# A nanobody against a Staphylococcus haemolyticus DUF1542 protein

An exposed valine, surrounded by alanines, threonines and isoleucines, marked a largely helical site on the DUF1542 domain-containing protein of Staphylococcus haemolyticus. All structures and binding effects described here were computational estimates, untested by experiment.

Target sequence: MQPAVVKKDQAKAEIDNVAQAKKAEIDRNSNATEEEKVAAKSKVDEAATTIKQAIDKAVNNSEVDNAIDVGKTAINNIEADNSAKSKAIKHLQELVKQQMTKIEF

Starting nanobody: QVQLVESGGGLVQAGGSLRLSCAVSGRTVVIPTMGWFRQAPGKEREFVAGISRIVGDTYVADSAKGRFTISRDNAKNSVYLQMDSLKPEDTALYYCAAVEKNLDSLVLTPSSVDYWGQGTQVTVSS

Modelled complex:
């Protein structure tokens, strides 16, 4: 079992790596405006900061692992593209999912 | 257990501002999804604003949109409601609320709330 200080440092580095990868993904999103990209990257940075603070508060390895898991999920769910086109696509996907549920008995 | 303590209420003239604070105490490494509700005499408890855990996405109810802002300080384990351009209709007891479940929606209902504060009174005179 790793010392608590080493595990927290490694967890924060992992969150930073996930955040940087996500920001690179945001920068590559051709459907997003520059303003949308800046806003989404700000959300990534805020999420990373929040999770690192949670890692600092953790008192055991299970809490550190949980903070990493919820942090990766939150960061990976951030989307740059809030355009009407992207929102319409998501709306259509929800409608198809709802219709599939009603049809499949 | 999570405990919530509101502060910052008071008497203010119409057009004025107040900032409500909600201190979150107890054993939590991540501040949960939080919200503010209000209840005027004779009315039902009404959702005002919410903020998601981790990402910090916010939603403000239509009655307060453009006037109220919800925010969070993770270092202080606190959530705030900045209330600007106050109207007499904003007079109510304001409650801080916390939801431990990871909800997809920032619009909270009273039945989804796991922890309530005791409330802080906001009175807006004309």
């Amino acid at each position: 079992m790793q010392p608590a200080v080493v595990k927290k440092d490694q967890a924060k580095a992992e969150i930073d790596n996930v955040a940087q990868a996500k920001k690179a993904e945001i920068d590559r999103n051709s459907n997003a405006t520059e303003e949308e990209k800046v806003a989404a990257k700000s959300k990534v940075d805020e999420a990373a900061t929040t999770i690192k603070q949670a890692i600092d508060k953790a008192v055991n390895n299970s809490e550190v692992d949980n903070a990493i898991d919820v942090g990766k999920t939150a960061i990976n769910n951030i989307e740059a593209d809030n355009s009407a086109k992207s929102k319409a696509i998501k709306h259509l996907q929800e409608l198809v999912k709802q219709q599939m549920t009603k049809i499949e008995f | 257990q999570v405990q919530l303590v509101e502060s910052g209420g008071g008497l203010v003239q119409a057009g004025g501002s107040l900032r409500l604070s909600c201190a979150v105490s107890g054993r939590t490494v991540v501040i949960p999804t939080m919200g503010w509700f209000r209840q005027a005499p004779g009315k039902e408890r009404e959702f005002v604003a919410g903020i998601s855990r981790i990402v910090g996405d916010t939603y403000v109810a239509d009655s307060a949109k453009g006037r109220f802002t919800i925010s969070r300080d993770n270092a202080k384990n606190s959530v705030y409601l900045q209330m600007d351009s106050l109207k007499p209709e904003d007079t109510a007891l304001y409650y801080c609320a916390a939801v431990e479940k990871n909800l997809d929606s920032l619009v909270l209902t009273p039945s989804s709330v796991d922890y309530w504060g005791q409330g802080t009174q906001v009175t807006v005179s004309s």

Numbering ran sequentially along each chain, without an antibody scheme. The valine was target Val70, approached by the binder's CDR2 loop. Each mutant was built from and compared with the reference, the best design up to that point.

## 1. p.Ile54Phe

Predicted affinity decreased with p.Ile54Phe. In CDR2, Ile54 had nestled against target Ala47, Ile51, Val70 and Ala74, its backbone hydrogen-bonding to Thr50. The mutant could not be placed reliably; a rigid aromatic ring may have fitted this hydrophobic patch poorly.

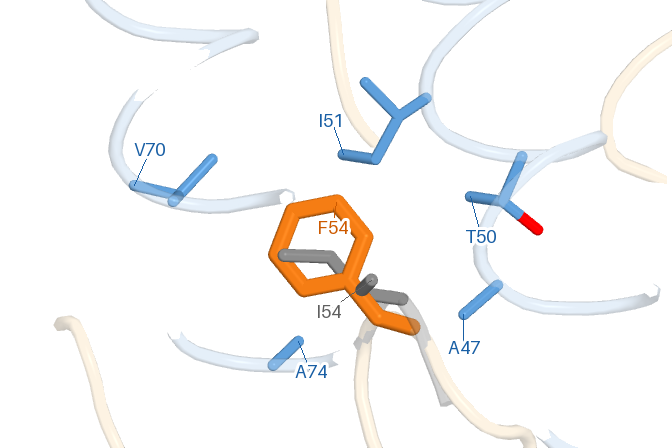
p.Ile54Phe overlaid on the earlier pose near target Ile51 and Val70, with the old side chain gray, the new orange and target residues blue. The close-ups each come from a single predicted structure, whose polar contacts are dashed; the text goes by what most predictions agree on, which may be fewer bonds.

## 2. p.Arg27Trp

The p.Arg27Trp mutant ranked worse. Arg27, in CDR1, had only grazed target Val59 and Glu63. Losing a positive charge near that glutamate might have mattered, but no dependable pose emerged to show it.

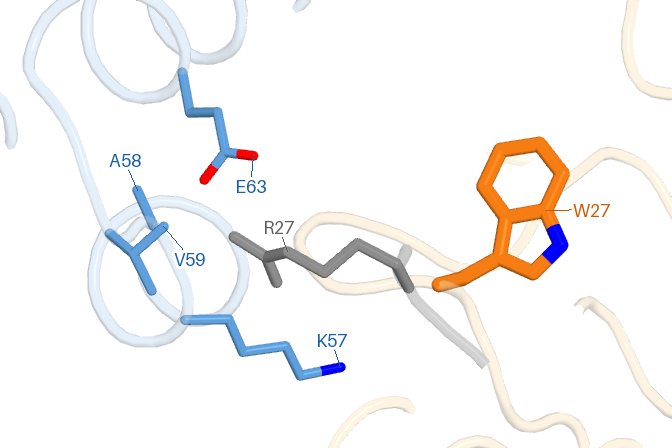
p.Arg27Trp overlaid on the earlier pose near target Val59 and Glu63.

## 3. p.Val30Asn/p.Arg53Ser/p.Ile54Lys

With p.Val30Asn/p.Arg53Ser/p.Ile54Lys, predicted affinity fell. Binder Val30 and Arg53 had merely brushed target Ala54 and Val70, respectively. Placing a charge on the hydrophobic patch was a plausible cause, although the pose was uncertain and no mutation was isolated.

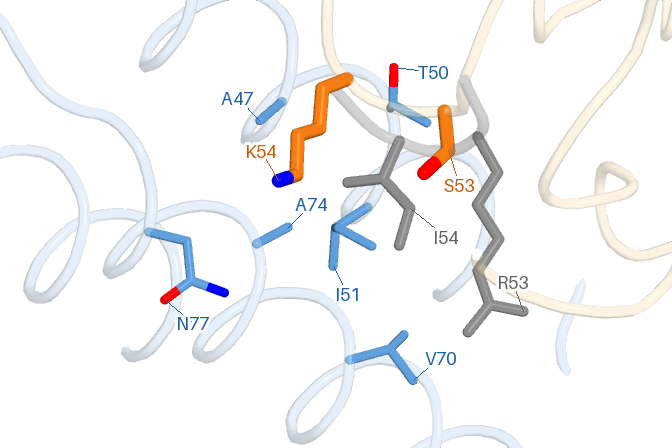
p.Ile54Lys and p.Arg53Ser overlaid on the earlier pose near target Ile51, Val70 and Ala74.

## 4. p.Val55Asn

The p.Val55Asn mutant was predicted to bind more weakly. Val55, in CDR2, had rested against target Lys43, Ala74 and Ile78. Its polar replacement gave no trustworthy pose, suggesting that this spot favored a compact hydrocarbon side chain.

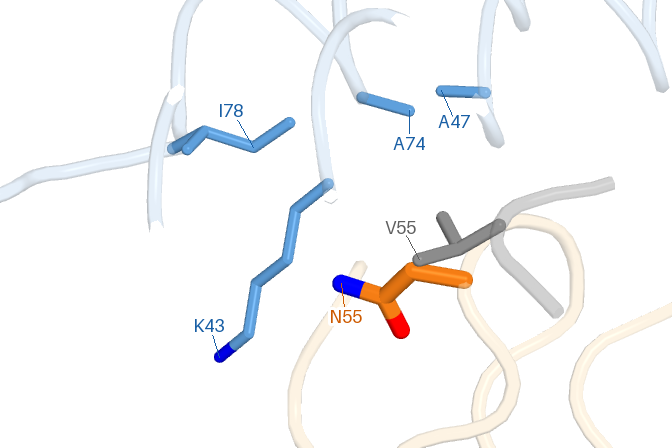
p.Val55Asn beside target Lys43, Ala74 and Ile78.

## 5. p.Arg27Trp/p.Val29Glu/p.Ile54Ser

Combining p.Arg27Trp/p.Val29Glu/p.Ile54Ser lowered predicted affinity and left the placement unresolved. Binder Val29 had lain against target Ala54 and Glu63, where a glutamate risked repulsion. Ser54 offered little hydrophobic surface, and Trp27 had already fared poorly alone, so any could have contributed.

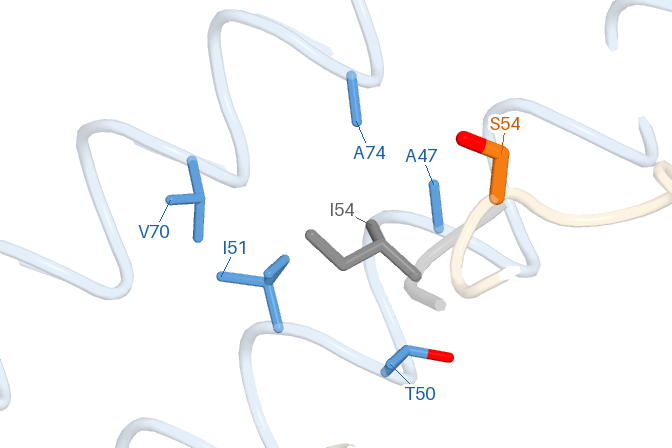
p.Ile54Ser overlaid on the earlier pose near target Ala47, Ile51 and Val70.

## 6. p.Arg27Val/p.Val55Met/p.Asp57Glu

The triple mutant p.Arg27Val/p.Val55Met/p.Asp57Glu ranked worse. Binder Asp57 had formed a salt bridge with target Lys43. Glutamate preserved the charge, but both CDR2 side chains grew longer while CDR1 lost an arginine. Without a credible pose, the cause remained open.

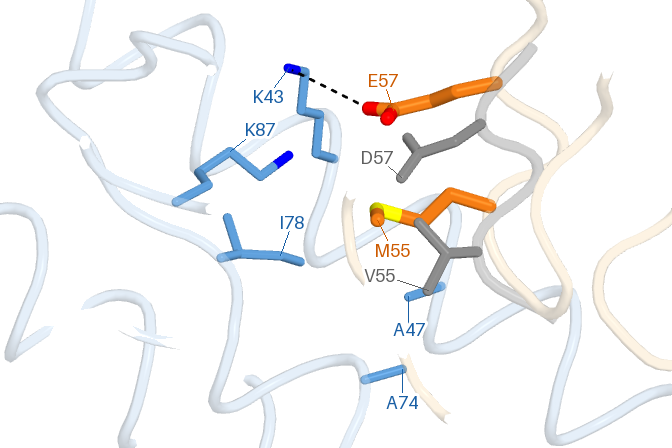
p.Val55Met and p.Asp57Glu near target Lys43, Ala74 and Ile78.

## 7. p.Glu100Asn/p.Val107Asn

Predicted affinity rose with p.Glu100Asn/p.Val107Asn, which became the reference. Neither CDR3 position touched the target consistently before or after, so contacts did not explain the gain. An effect on loop shape or overall charge was possible.

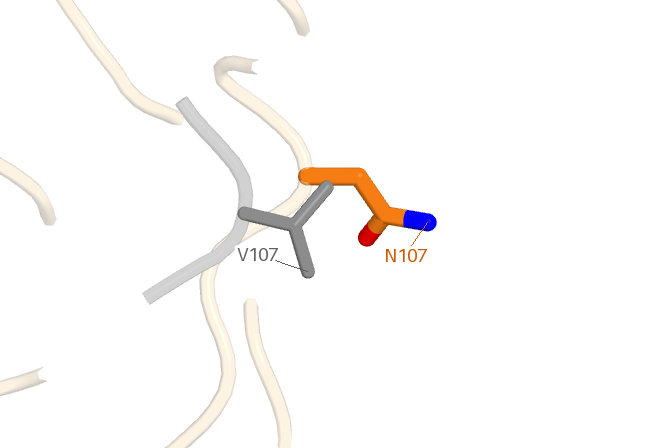
p.Val107Asn, with no target residue close enough to draw.

## 8. p.Asp57Tyr

Predicted affinity was essentially unchanged by p.Asp57Tyr, and the reference stayed. Tyrosine leaned on target Lys43 in place of the salt bridge, suggesting that this charge pair was replaceable. Elsewhere, binder Arg72 gained a salt bridge to Glu46 while Arg27 lost one to Glu63.

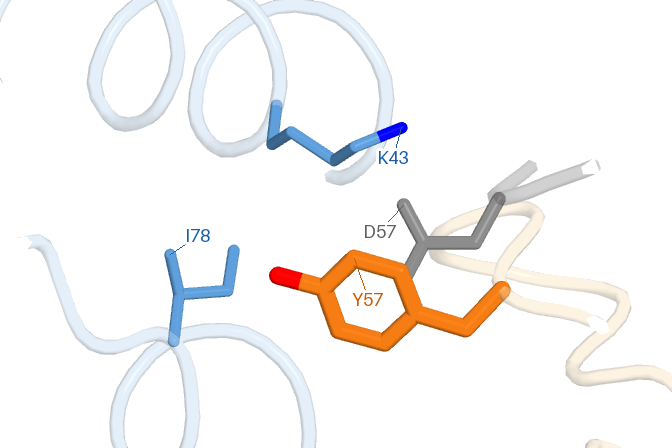
p.Asp57Tyr beside target Lys43 and Ile78.

## 9. p.Asp104Arg

The p.Asp104Arg mutant was predicted to bind more tightly and was carried forward. In CDR3, Asp104 had made no lasting contact, whereas arginine formed a salt bridge with target Glu79. Reversing the charge probably suited this acidic loop residue. Binder Arg72 also paired with Glu46, while Arg27 lost its bridge to Glu63 and Val29 its packing against Ala54.

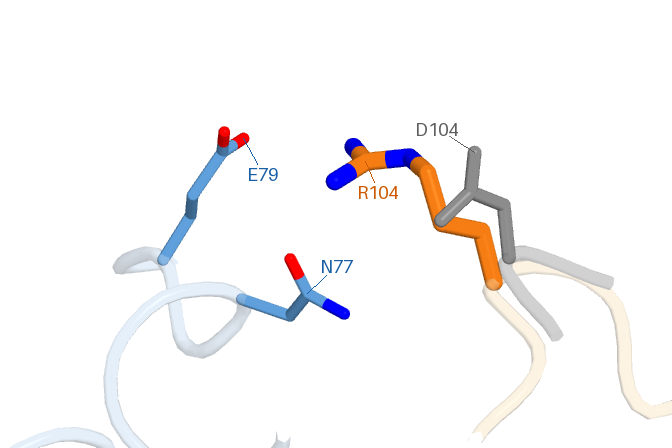
p.Asp104Arg near target Asn77 and Glu79, with the old binder overlaid on the new pose.

## 10. p.Ile54Leu

Predicted affinity decreased with p.Ile54Leu. Leucine still met target Ile51, Val70 and Ala74, but traded Ala47 for Thr50. Because these isomers differ in where they branch, the result suggested that the patch selected for shape as well as hydrophobicity.

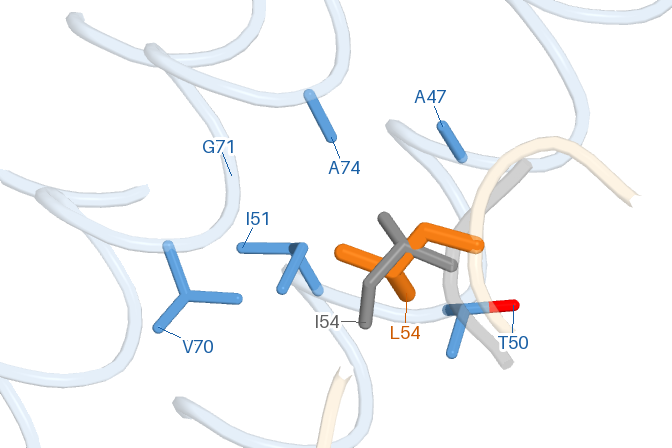
p.Ile54Leu among target Ala47, Thr50, Ile51, Val70 and Ala74.

## 11. p.Ser112Glu

The p.Ser112Glu mutant ranked about level with the reference and was not kept. Neither side chain at this CDR3 position engaged the target steadily, consistent with the added charge having little effect.

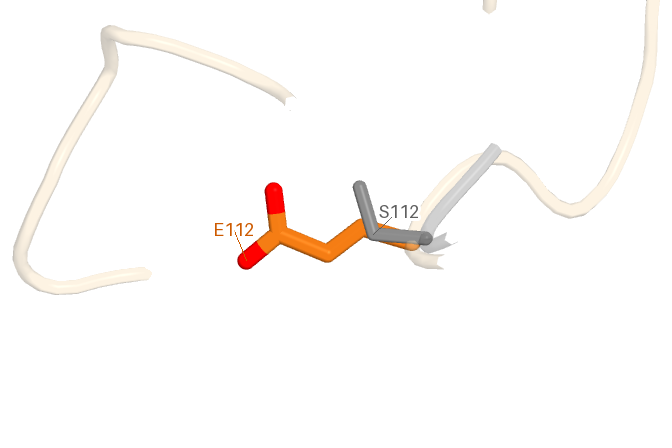
p.Ser112Glu, with no target residue within drawing range.

## 12. p.Val29Arg/p.Ile54Phe/p.Val55Thr

Predicted affinity fell sharply with p.Val29Arg/p.Ile54Phe/p.Val55Thr. Binder position 29 only skimmed target Asn66 either way. Phe54 kept isoleucine's partners and added Gly71 and Thr50, including a backbone hydrogen bond to the latter. The more polar Thr55 retained Ile78 but lost Lys43. Binder Arg27 regained its bridge to Glu63, and Ala75 made a backbone hydrogen bond to Lys57.

Additional contacts therefore did not guarantee a better design. Phe54 had been unfavorable alone, but its share here was unknown.

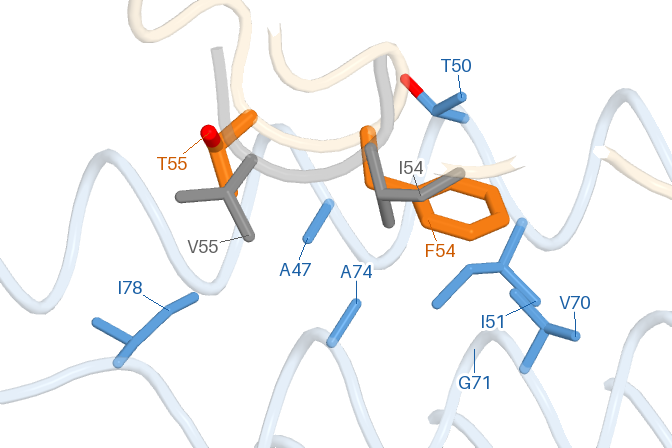
p.Ile54Phe and p.Val55Thr near target Thr50, Val70, Gly71 and Ile78.

## 13. p.Val30Ile/p.Ser52Asn/p.Asn107Arg

With p.Val30Ile/p.Ser52Asn/p.Asn107Arg, predicted affinity increased, giving a new reference. Binder Val30 had grazed target Ala54; the larger isoleucine also lightly reached Thr50, Ile51 and Val70. Positions 52 and 107 had no persistent contacts before or after. Fuller coverage of the hydrophobic patch may have helped, but no single mutation could be credited.

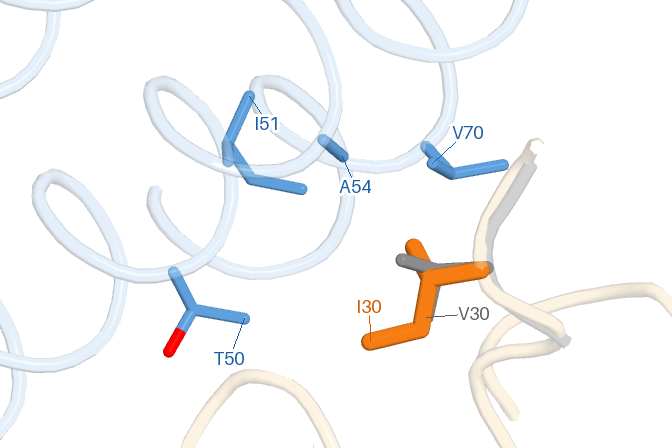
p.Val30Ile near target Thr50, Ile51, Ala54 and Val70.

## 14. p.Asn102Arg

The p.Asn102Arg mutant was predicted to bind much more weakly. In CDR3, Asn102 had hydrogen-bonded to the backbone of target Val70 and sat against Thr73 and Ala74. Arginine kept none of these contacts steadily. A short amide apparently fitted close to the helix where a long, charged side chain could not.

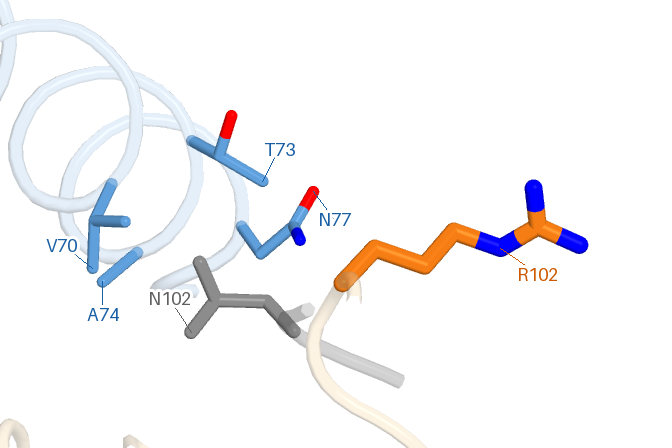
p.Asn102Arg near target Val70, Thr73 and Ala74.

## 15. p.Val29Ala/p.Arg53Met/p.Asn102Arg

The combination p.Val29Ala/p.Arg53Met/p.Asn102Arg ranked far worse. Shortening binder Val29 loosened its packing against target Glu63 and Asn66, while position 53 remained marginal at Thr50. Arg102 touched Thr73 but lacked the hydrogen bond. New packing by binder Arg27 against Val59, and Ile30 against Ala54 and Val70, did not compensate. Given its effect alone, Arg102 was the likeliest cause.

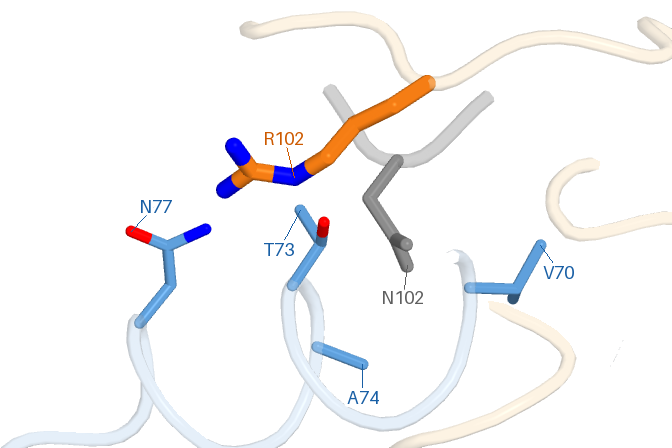
p.Asn102Arg beside target Val70, Thr73, Ala74 and Asn77.

## 16. p.Asn102Lys/p.Arg104Gly/p.Pro110Thr

Predicted affinity dropped steeply with p.Asn102Lys/p.Arg104Gly/p.Pro110Thr. Lys102 contacted target Thr73 and formed a salt bridge with Asp69, but lost Val70 and Ala74. Gly104 gave up arginine's by then faint contacts with Asn77 and Glu79. Binder position 110 stayed uninvolved, while Leu103 gained packing against Asn77. Losing Asn102 again probably mattered, though the other mutations could also have altered the loop.

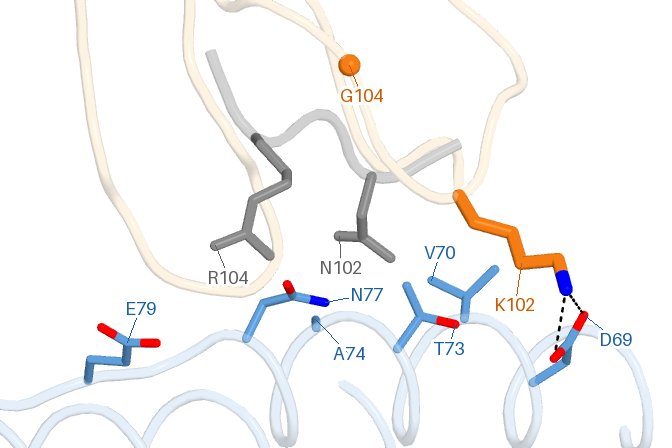
p.Asn102Lys and p.Arg104Gly near target Asp69, Val70, Thr73 and Glu79.

## What the predictions favored

Mutant 13 was the best design overall, ranking far above the start, with a moderately confident modeled interface. It carried p.Val30Ile/p.Ser52Asn/p.Glu100Asn/p.Asp104Arg/p.Val107Arg relative to the starting nanobody.

Final sequence: QVQLVESGGGLVQAGGSLRLSCAVSGRTVIIPTMGWFRQAPGKEREFVAGINRIVGDTYVADSAKGRFTISRDNAKNSVYLQMDSLKPEDTALYYCAAVNKNLRSLRLTPSSVDYWGQGTQVTVSS

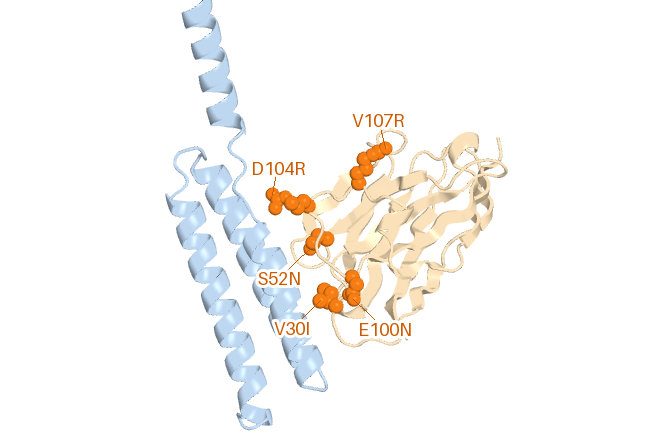
The final complex, with the target pale blue, the binder pale orange and side chains differing from the start as orange spheres.

The predictions favored compact, branched hydrophobic side chains in CDR2: Ile54 against target Ala47, Ile51, Val70 and Ala74, and Val55 against Ala74 and Ile78. In CDR3 they favored the short amide of Asn102, hydrogen-bonded to the Val70 backbone.

Around this core, binder Thr28 hydrogen-bonded to target Glu63, Val29 lay against Glu63 and Asn66, and Asp57 paired with Lys43, where tyrosine had also been tolerated. Arginine was preferred to aspartate at binder position 104, near target Glu79, although its salt bridge did not persist.

The models argued against long, positively charged residues at binder position 102, polar ones at 55, and even conservative changes at 54. Every mutant that altered one of these positions ranked worse, even when it gained contacts elsewhere.